Target: winged helix-turn-helix transcriptional regulator from Pseudomonas

Target sequence: MSHSQSAATNTFEQLELTASCGTVMSLCIQQNVVRLHDHHFQLKPTPSRLLALLIRHGEQVVNRQTVLTEVWGYDFDPGTKIIDVQICYLRKALAAVHAPFEIKTHRGRGISLRSLGNVNVGNRSR

Starting minibinder sequence: MSLQEMAYAAFDYLLDRAEENPEAKELADKLAEIIIDFEEYELGNDGEDIDYDEAMEIIAEVEKKL

This is the structural model for those sequences.
């Protein structure tokens, strides 16, 4: 038993991503709960796994096969709009709380979660 | 054709038109939520109040245009 904190009493894992504006979005893996500003809301399990995957990759592009494998466990591509359905759902959910993130589609390469910022990223909001 | 297959076909049609048609975007968004609810129910996770009637209405609307 190492010197580690009593992590066993904290069974929930939080993933966090900080937007360019400084806003932190977090996702509780066990509860599928997103927290942002004063808002929190629960996602259905499948869209939650997709959001978790995108947060874990930061703002890097995640290719289609990686999404299929990590979200559904598929080693094949069903050829349907299965991912687009989840993206539609997530986009609506993030927009409803004015999340400063977008889900970007990179034709032929995959998808990413990207910070929304103002035109001048160097400008500070007061 | 199963409900799920019909719903995905309708979603595909609506999504192709969503960028220039606000009604298509609204219906695609609704149908995406219904598809997710149905699939989560099939997996035994969560699926209270799946709106099969709304799904069928959207599908029927799209089928008239196909």
């Amino acid at each position: 038993m190492s010197h580690s904190q009593s992590a066993a009493t904290n069974t929930f894992e939080q993933l966090e991503l900080t937007a360019s504006c400084g806003t932190v979005m977090s996702l509780c893996i066990q509860q599928n709960v997103v927290r942002l500003h004063d808002h929190h809301f629960q996602l259905k399990p499948t869209p939650s796994r997709l959001l978790a995957l995108l947060i874990r990759h930061g703002e890097q592009v995640v290719n289609r096969q990686t999404v299929l494998t990590e979200v559904w466990g598929y080693d094949f591509d069903p050829g349907t709009k299965i991912i687009d359905v989840q993206i539609c759902y997530l986009r609506k959910a993030l927009a409803a709380v004015h999340a400063p993130f977008e889900i970007k589609t990179h034709r032929g390469r995959g998808i990413s979660l990207r910070s929304l910022g103002n035109v001048n990223v160097g400008n500070r909001s007061r | 054709m199963s409900l799920q297959e019909m719903a995905y076909a309708a979603f595909d049609y609506l999504l192709d038109r969503a960028e220039e048609n606000p009604e298509a975007k609204e219906l695609a968004d609704k149908l995406a939520e219904i598809i997710i609810d149905f699939e989560e129910y099939e997996l035994g996770n969560d699926g209270e109040d799946i709106d099969y009637d709304e799904a069928m209405e959207i599908i029927a609307e799209v089928e008239k245009k196909l």

All structures and mutation effects described here are computed predictions, not measurements.

## Trial 1

Q: Does the binder mutation pair Ile36Lys/Asp46Glu leave binding unchanged?

A: No, predicted binding falls far below that of the reference, meaning the best design so far (here, the starting one). Ile36, on binder helix 2, rests against target Lys44, Pro47, Val85, Gln86 and Tyr89, while binder loop residue Asp46 has no stable contact. The variant cannot be placed reliably. A positive charge in a largely nonpolar patch beside a target lysine is a plausible cause, though the mutations are not separated.

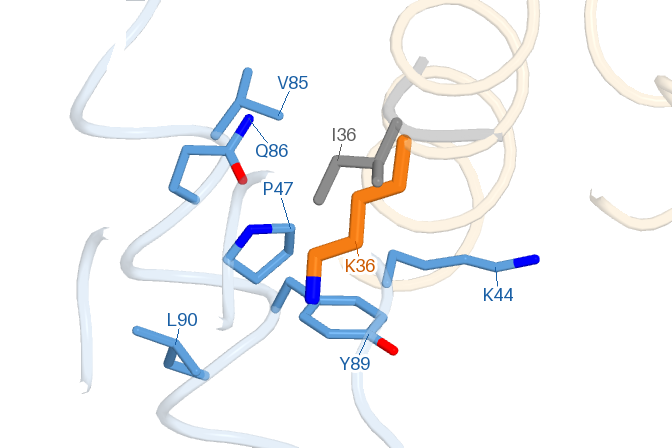
Ile36Lys overlaid on the earlier pose, with the old side chain gray, the new one orange, and target Lys44, Pro47, Val85, Gln86, Tyr89 and Leu90 blue. In every panel, a dashed line is a polar contact in that particular model; some don't hold up in repeat predictions, and the text doesn't count them.

## Trial 2

Q: Is Asp29Glu favourable or unfavourable for binding?

A: Favourable, according to the prediction. Asp29, on binder helix 2, only grazes target Cys88 and Lys92, whereas Glu29 settles against both. The extra methylene probably supplies the reach while keeping a negative charge near the lysine. Binder Asn45 loses contact with target Pro45, but the variant becomes the reference.

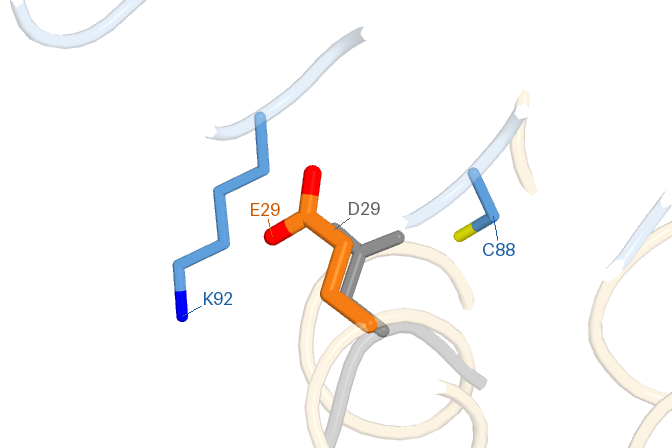
Asp29Glu beside target Cys88 and Lys92.

## Trial 3

Q: Does Asp12Glu/Lys25Glu compromise binding relative to the reference?

A: No, it is a predicted improvement. On binder helix 1, Glu12 still touches target Lys81 but lacks the salt bridge Asp12 made. Position 25, on helix 2, has no lasting contact before or after. Binder Glu33 replaces Glu40 against target Lys44, and binder Glu39 loses a hydrogen bond to target Gln86. A more negative binder may suit this lysine-rich site, but neither mutation can be credited alone. Both enter the reference.

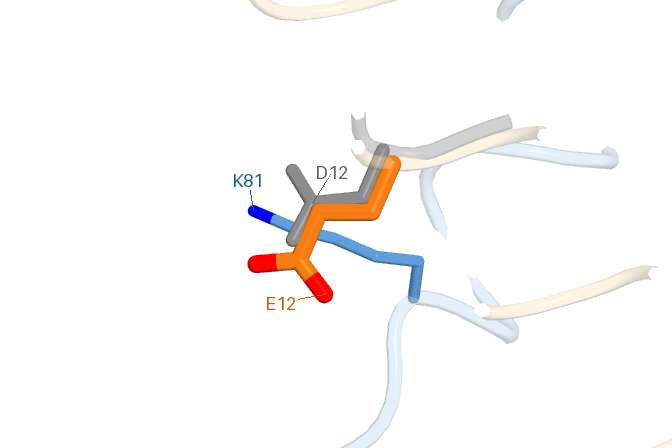
Asp12Glu beside target Lys81.

## Trial 4

Q: What happens to affinity when Ile36Val/Gly47Ala is introduced?

A: Predicted affinity falls, and the reference stays. Binder Val36 keeps target Lys44, Pro47 and Tyr89 but no longer reaches Val85 or Gln86, and binder Ala32 also parts from Val85. Binder loop position 47 makes no consistent contact either way, so the shorter side chain at 36 is the likelier cause.

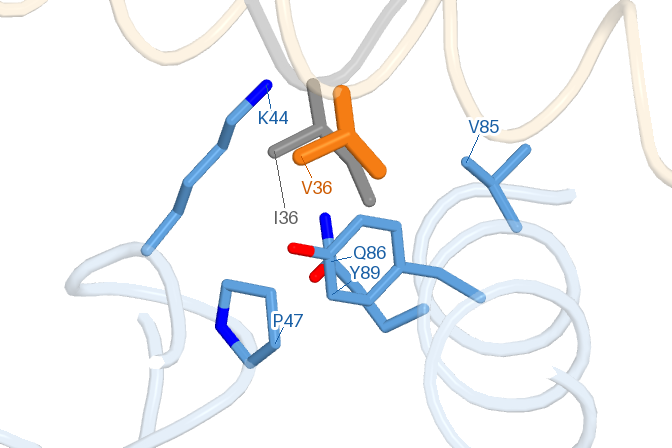
Ile36Val among target Lys44, Pro47, Val85, Gln86 and Tyr89.

## Trial 5

Q: Does Ile36Val alone leave binding unchanged?

A: No, modelled binding goes down. Target Val85 and Gln86 again slip out of this residue's reach, and a new salt bridge from binder Glu33 to target Lys92 does not make up the difference. Isoleucine's additional carbon appears to fill space that valine leaves open. The reference keeps Ile36.

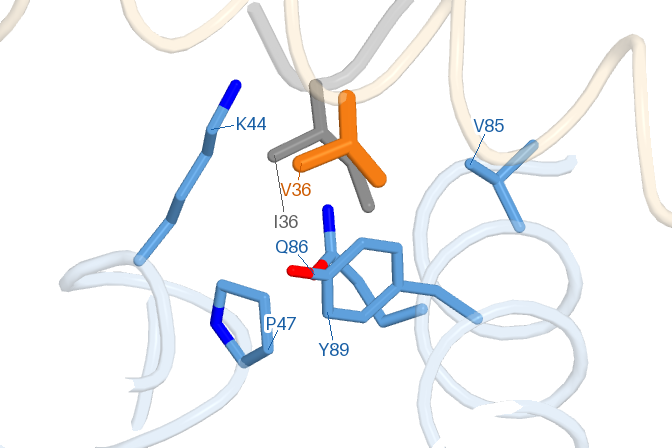
Ile36Val with target Lys44, Pro47, Val85, Gln86 and Tyr89.

## Trial 6

Q: Is Ile36Val/Tyr41Ile favourable or unfavourable for binding?

A: Strongly unfavourable in the prediction, so neither mutation is kept. Binder Val36 gives up target Val85 and Gln86 as before, although binder Glu39 regains its hydrogen bond to Gln86. Position 41, on binder helix 2, has no regular target partner as either residue. The drop exceeds that of Ile36Val alone, suggesting an added cost from Tyr41Ile, perhaps because a beta-branched residue suits the helix less well.

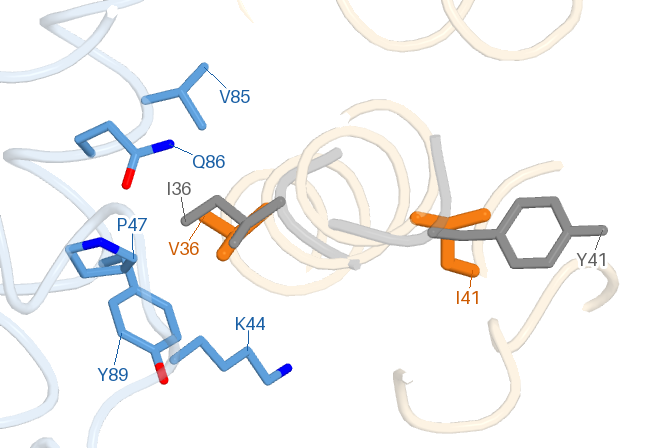
Ile36Val/Tyr41Ile with target Lys44, Pro47, Val85, Gln86 and Tyr89.

## Trial 7

Q: Does Arg17Tyr compromise binding relative to the reference?

A: Yes, predicted binding suffers badly, and Arg17 stays. Neither side chain at this position on binder helix 1 engages the target consistently, and the only contact change is a hydrogen bond gained between binder Glu39 and target Gln86. The contacts do not explain the loss.

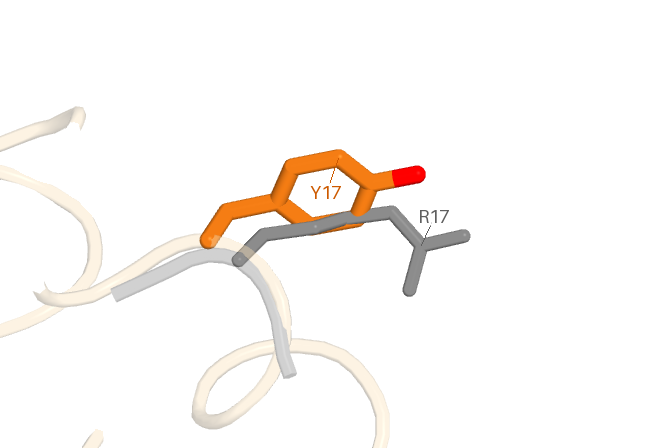
Arg17Tyr, with no target residue near enough to draw.

## Trial 8

Q: What happens to affinity when Gly47Ala is introduced alone?

A: Computed affinity holds about steady. This binder loop position forms no stable target contact with or without the added methyl group, which supports Ile36Val as the source of the loss in trial 4. The reference retains Gly47.

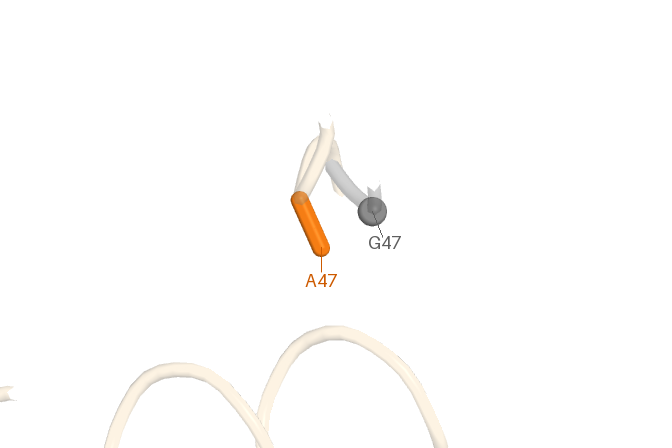
Gly47Ala, with no target residue in drawing range.

## Trial 9

Q: Does Glu48Gly leave binding unchanged?

A: Yes, predicted binding is essentially unchanged. Neither residue at this binder loop position holds on to the target, so the glutamate seems dispensable. Binder Glu33 loses touch with target Lys44 at no evident cost. The mutation is not carried forward.

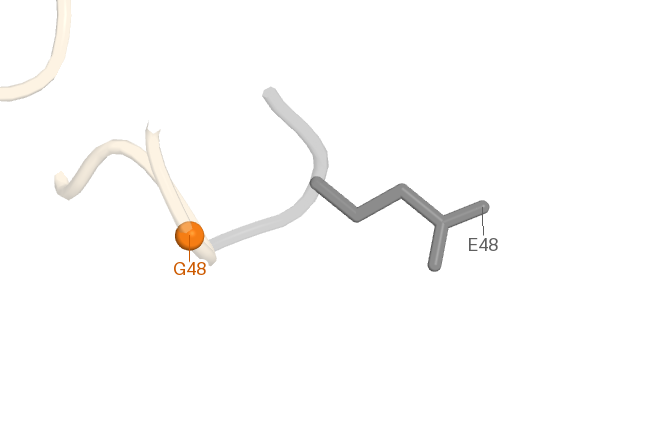
Glu48Gly, with the old binder overlaid on the new pose and no target residue close enough to show.

## Trial 10

Q: Is Glu12Ala/Ile36Trp favourable or unfavourable for binding?

A: It is predicted to be highly unfavourable, and the reference stands. No dependable binding pose emerges, so the new contacts are unknown. Alanine removes the binder's acidic side chain next to target Lys81, and tryptophan may be too bulky for the space binder Ile36 fills between target Pro47, Val85 and Tyr89. Either or both could be responsible.

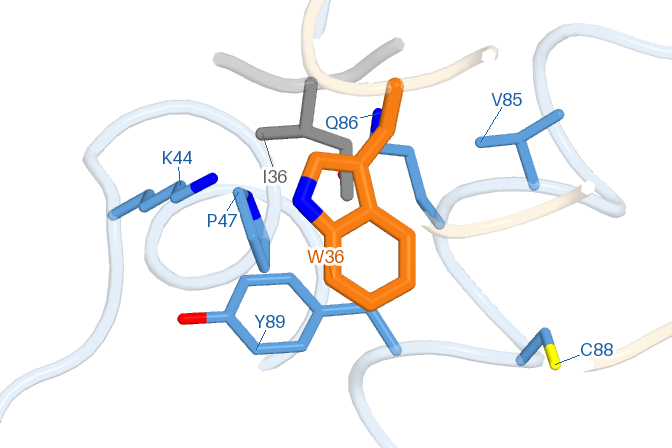
Ile36Trp among target Lys44, Pro47, Val85, Gln86, Cys88 and Tyr89.

## Trial 11

Q: Does Glu12Gln compromise binding relative to the reference?

A: Yes, binding is expected to weaken. Binder Gln12 lies against target Lys81 just as Glu12 does. Because the two are similar in size, the loss suggests that negative charge helps here even without a defined salt bridge. Glu12 is retained.

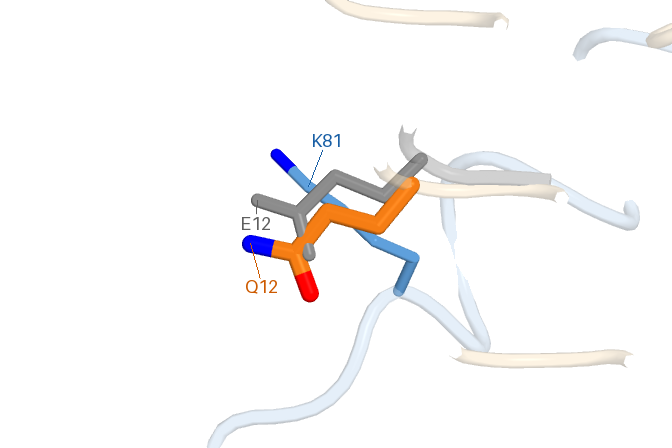
Glu12Gln beside target Lys81.

## Trial 12

Q: What happens to affinity when Ile36Val/Glu42Leu is introduced?

A: Modelled affinity stays roughly level, and the reference is unchanged. As in trial 5, binder Val36 loses target Val85 and Gln86, while binder Glu33 gains a salt bridge to target Lys92. Since Ile36Val alone does worse, Glu42Leu appears to compensate. The contacts do not show how, as this position on binder helix 2 has no persistent target partner in either form.

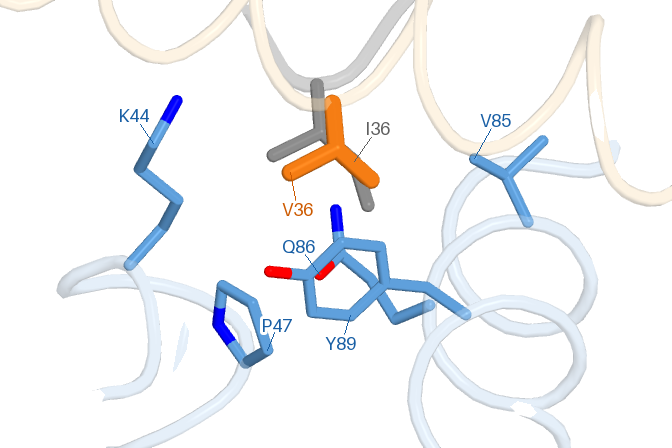
Ile36Val near target Lys44, Pro47, Val85, Gln86 and Tyr89.

## Trial 13

Q: Does Tyr52Asp/Glu54Tyr leave binding unchanged?

A: No, predicted binding declines, and the pair is dropped. Both positions lie on binder helix 3, without stable target contacts before or after. Even so, target Lys81 trades binder Tyr8 for Leu15, and target Lys44 trades binder Glu33 for Glu40. An indirect shift in the binder's helices is possible, but cannot be assigned to either mutation.

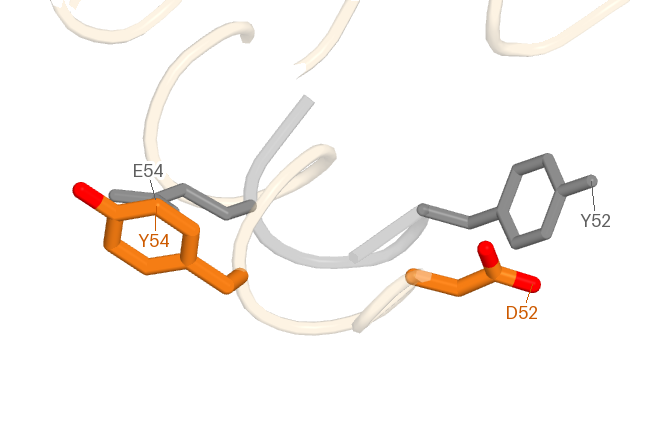
Tyr52Asp/Glu54Tyr, with no target residue near enough to draw.

## Trial 14

Q: Is Ile35Phe/Ile36Met favourable or unfavourable for binding?

A: Very unfavourable, as modelled. In the reference, both isoleucines on binder helix 2 lean on target Val85, with Ile36 also reaching across to target Pro47 and Tyr89. The variant has no trustworthy pose. A large ring beside a flexible methionine may spoil that close fit, though their separate effects are unknown. Both isoleucines stay.

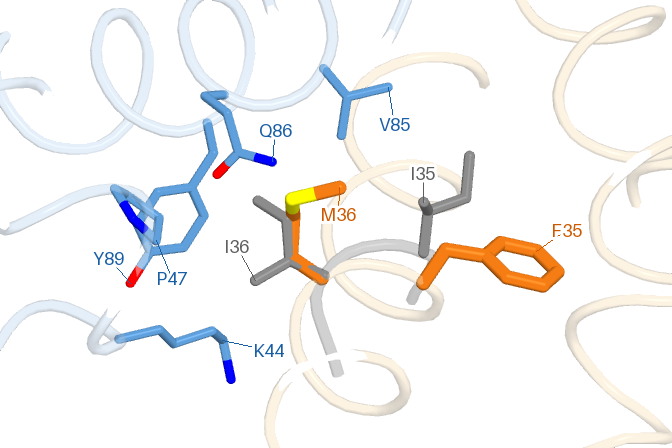
Ile35Phe/Ile36Met overlaid on the earlier pose, with target Lys44, Pro47, Val85, Gln86 and Tyr89.

## Trial 15

Q: Does Tyr8His/Glu33Leu compromise binding relative to the reference?

A: Yes, the predicted loss is large, and neither is adopted. Tyr8, on binder helix 1, covers target Lys81, Ile82 and Val85, whereas His8 merely brushes Ile82. On binder helix 2, Leu33 keeps target Tyr89 but loses Lys44. Reduced nonpolar coverage and the removal of an acid near a lysine may both contribute.

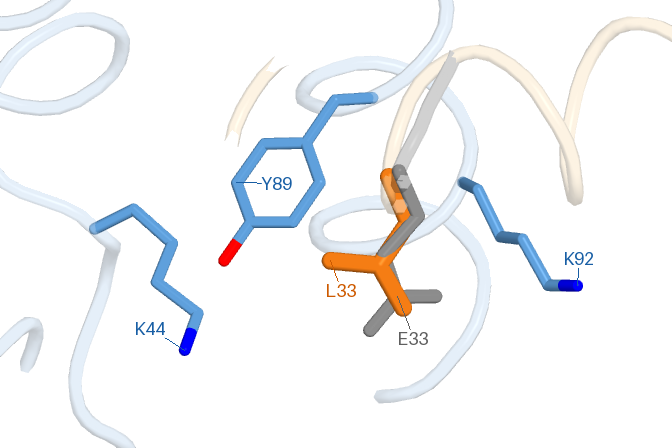
Glu33Leu with target Lys44, Tyr89 and Lys92.

## Trial 16

Q: What happens to affinity when Ala28Lys is introduced?

A: Computed affinity falls, so Ala28 stays. On binder helix 2, lysine turns a glancing contact with target Cys88 into a fuller one, and binder Glu39 gains hydrogen bonds to target Trp72 and Gln86. However, binder Tyr8 and Glu33 separate from target Lys81 and Lys44, respectively. Those losses, or added positive charge facing a lysine-rich surface, may outweigh the gains.

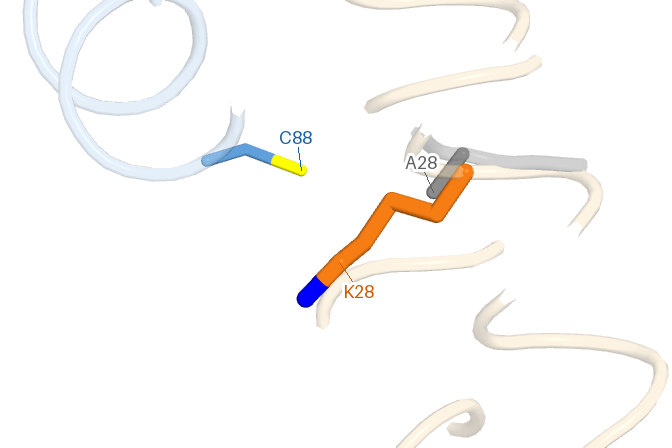
Ala28Lys beside target Cys88.

## The final design

The best design is Asp12Glu/Lys25Glu/Asp29Glu, the reference since trial 3. It is predicted to bind far better than the start, with a confidently modelled interface.

Final sequence: MSLQEMAYAAFEYLLDRAEENPEAEELAEKLAEIIIDFEEYELGNDGEDIDYDEAMEIIAEVEKKL

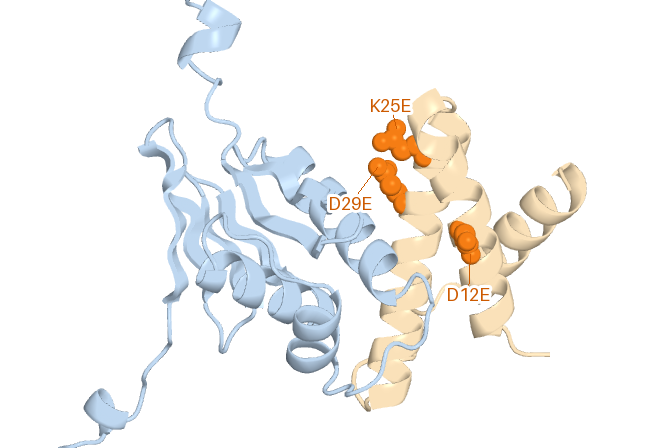
The final complex, with the target pale blue, the binder pale orange and the side chains changed from the start as orange spheres.

## What this target wants

The predictions favour a nonpolar centre around target Val85, built from binder Tyr8 and Phe11 on helix 1 and Ala32, Ile35 and Ile36 on helix 2, with binder Leu15 against target Asp84. Isoleucine suits position 36: valine alone does worse, and the pairs containing lysine, tryptophan or methionine there do far worse.

Around that centre, they favour acidic binder side chains: Glu12 by target Lys81, Glu29 reaching target Cys88 and Lys92, Glu33 against target Lys44 and Tyr89, Asp37 in a salt bridge with target Lys44, and Glu40 hydrogen-bonded to target Thr46, including its backbone. Single mutations support length at binder position 29 and charge at 12.

The predictions argue against lysine at binder position 28 and against Tyr8His/Glu33Leu. Positions outside the interface also need care: the loop tolerates Gly47Ala and Glu48Gly, but the helix mutations Arg17Tyr and Tyr52Asp/Glu54Tyr, and probably Tyr41Ile, lower predicted binding.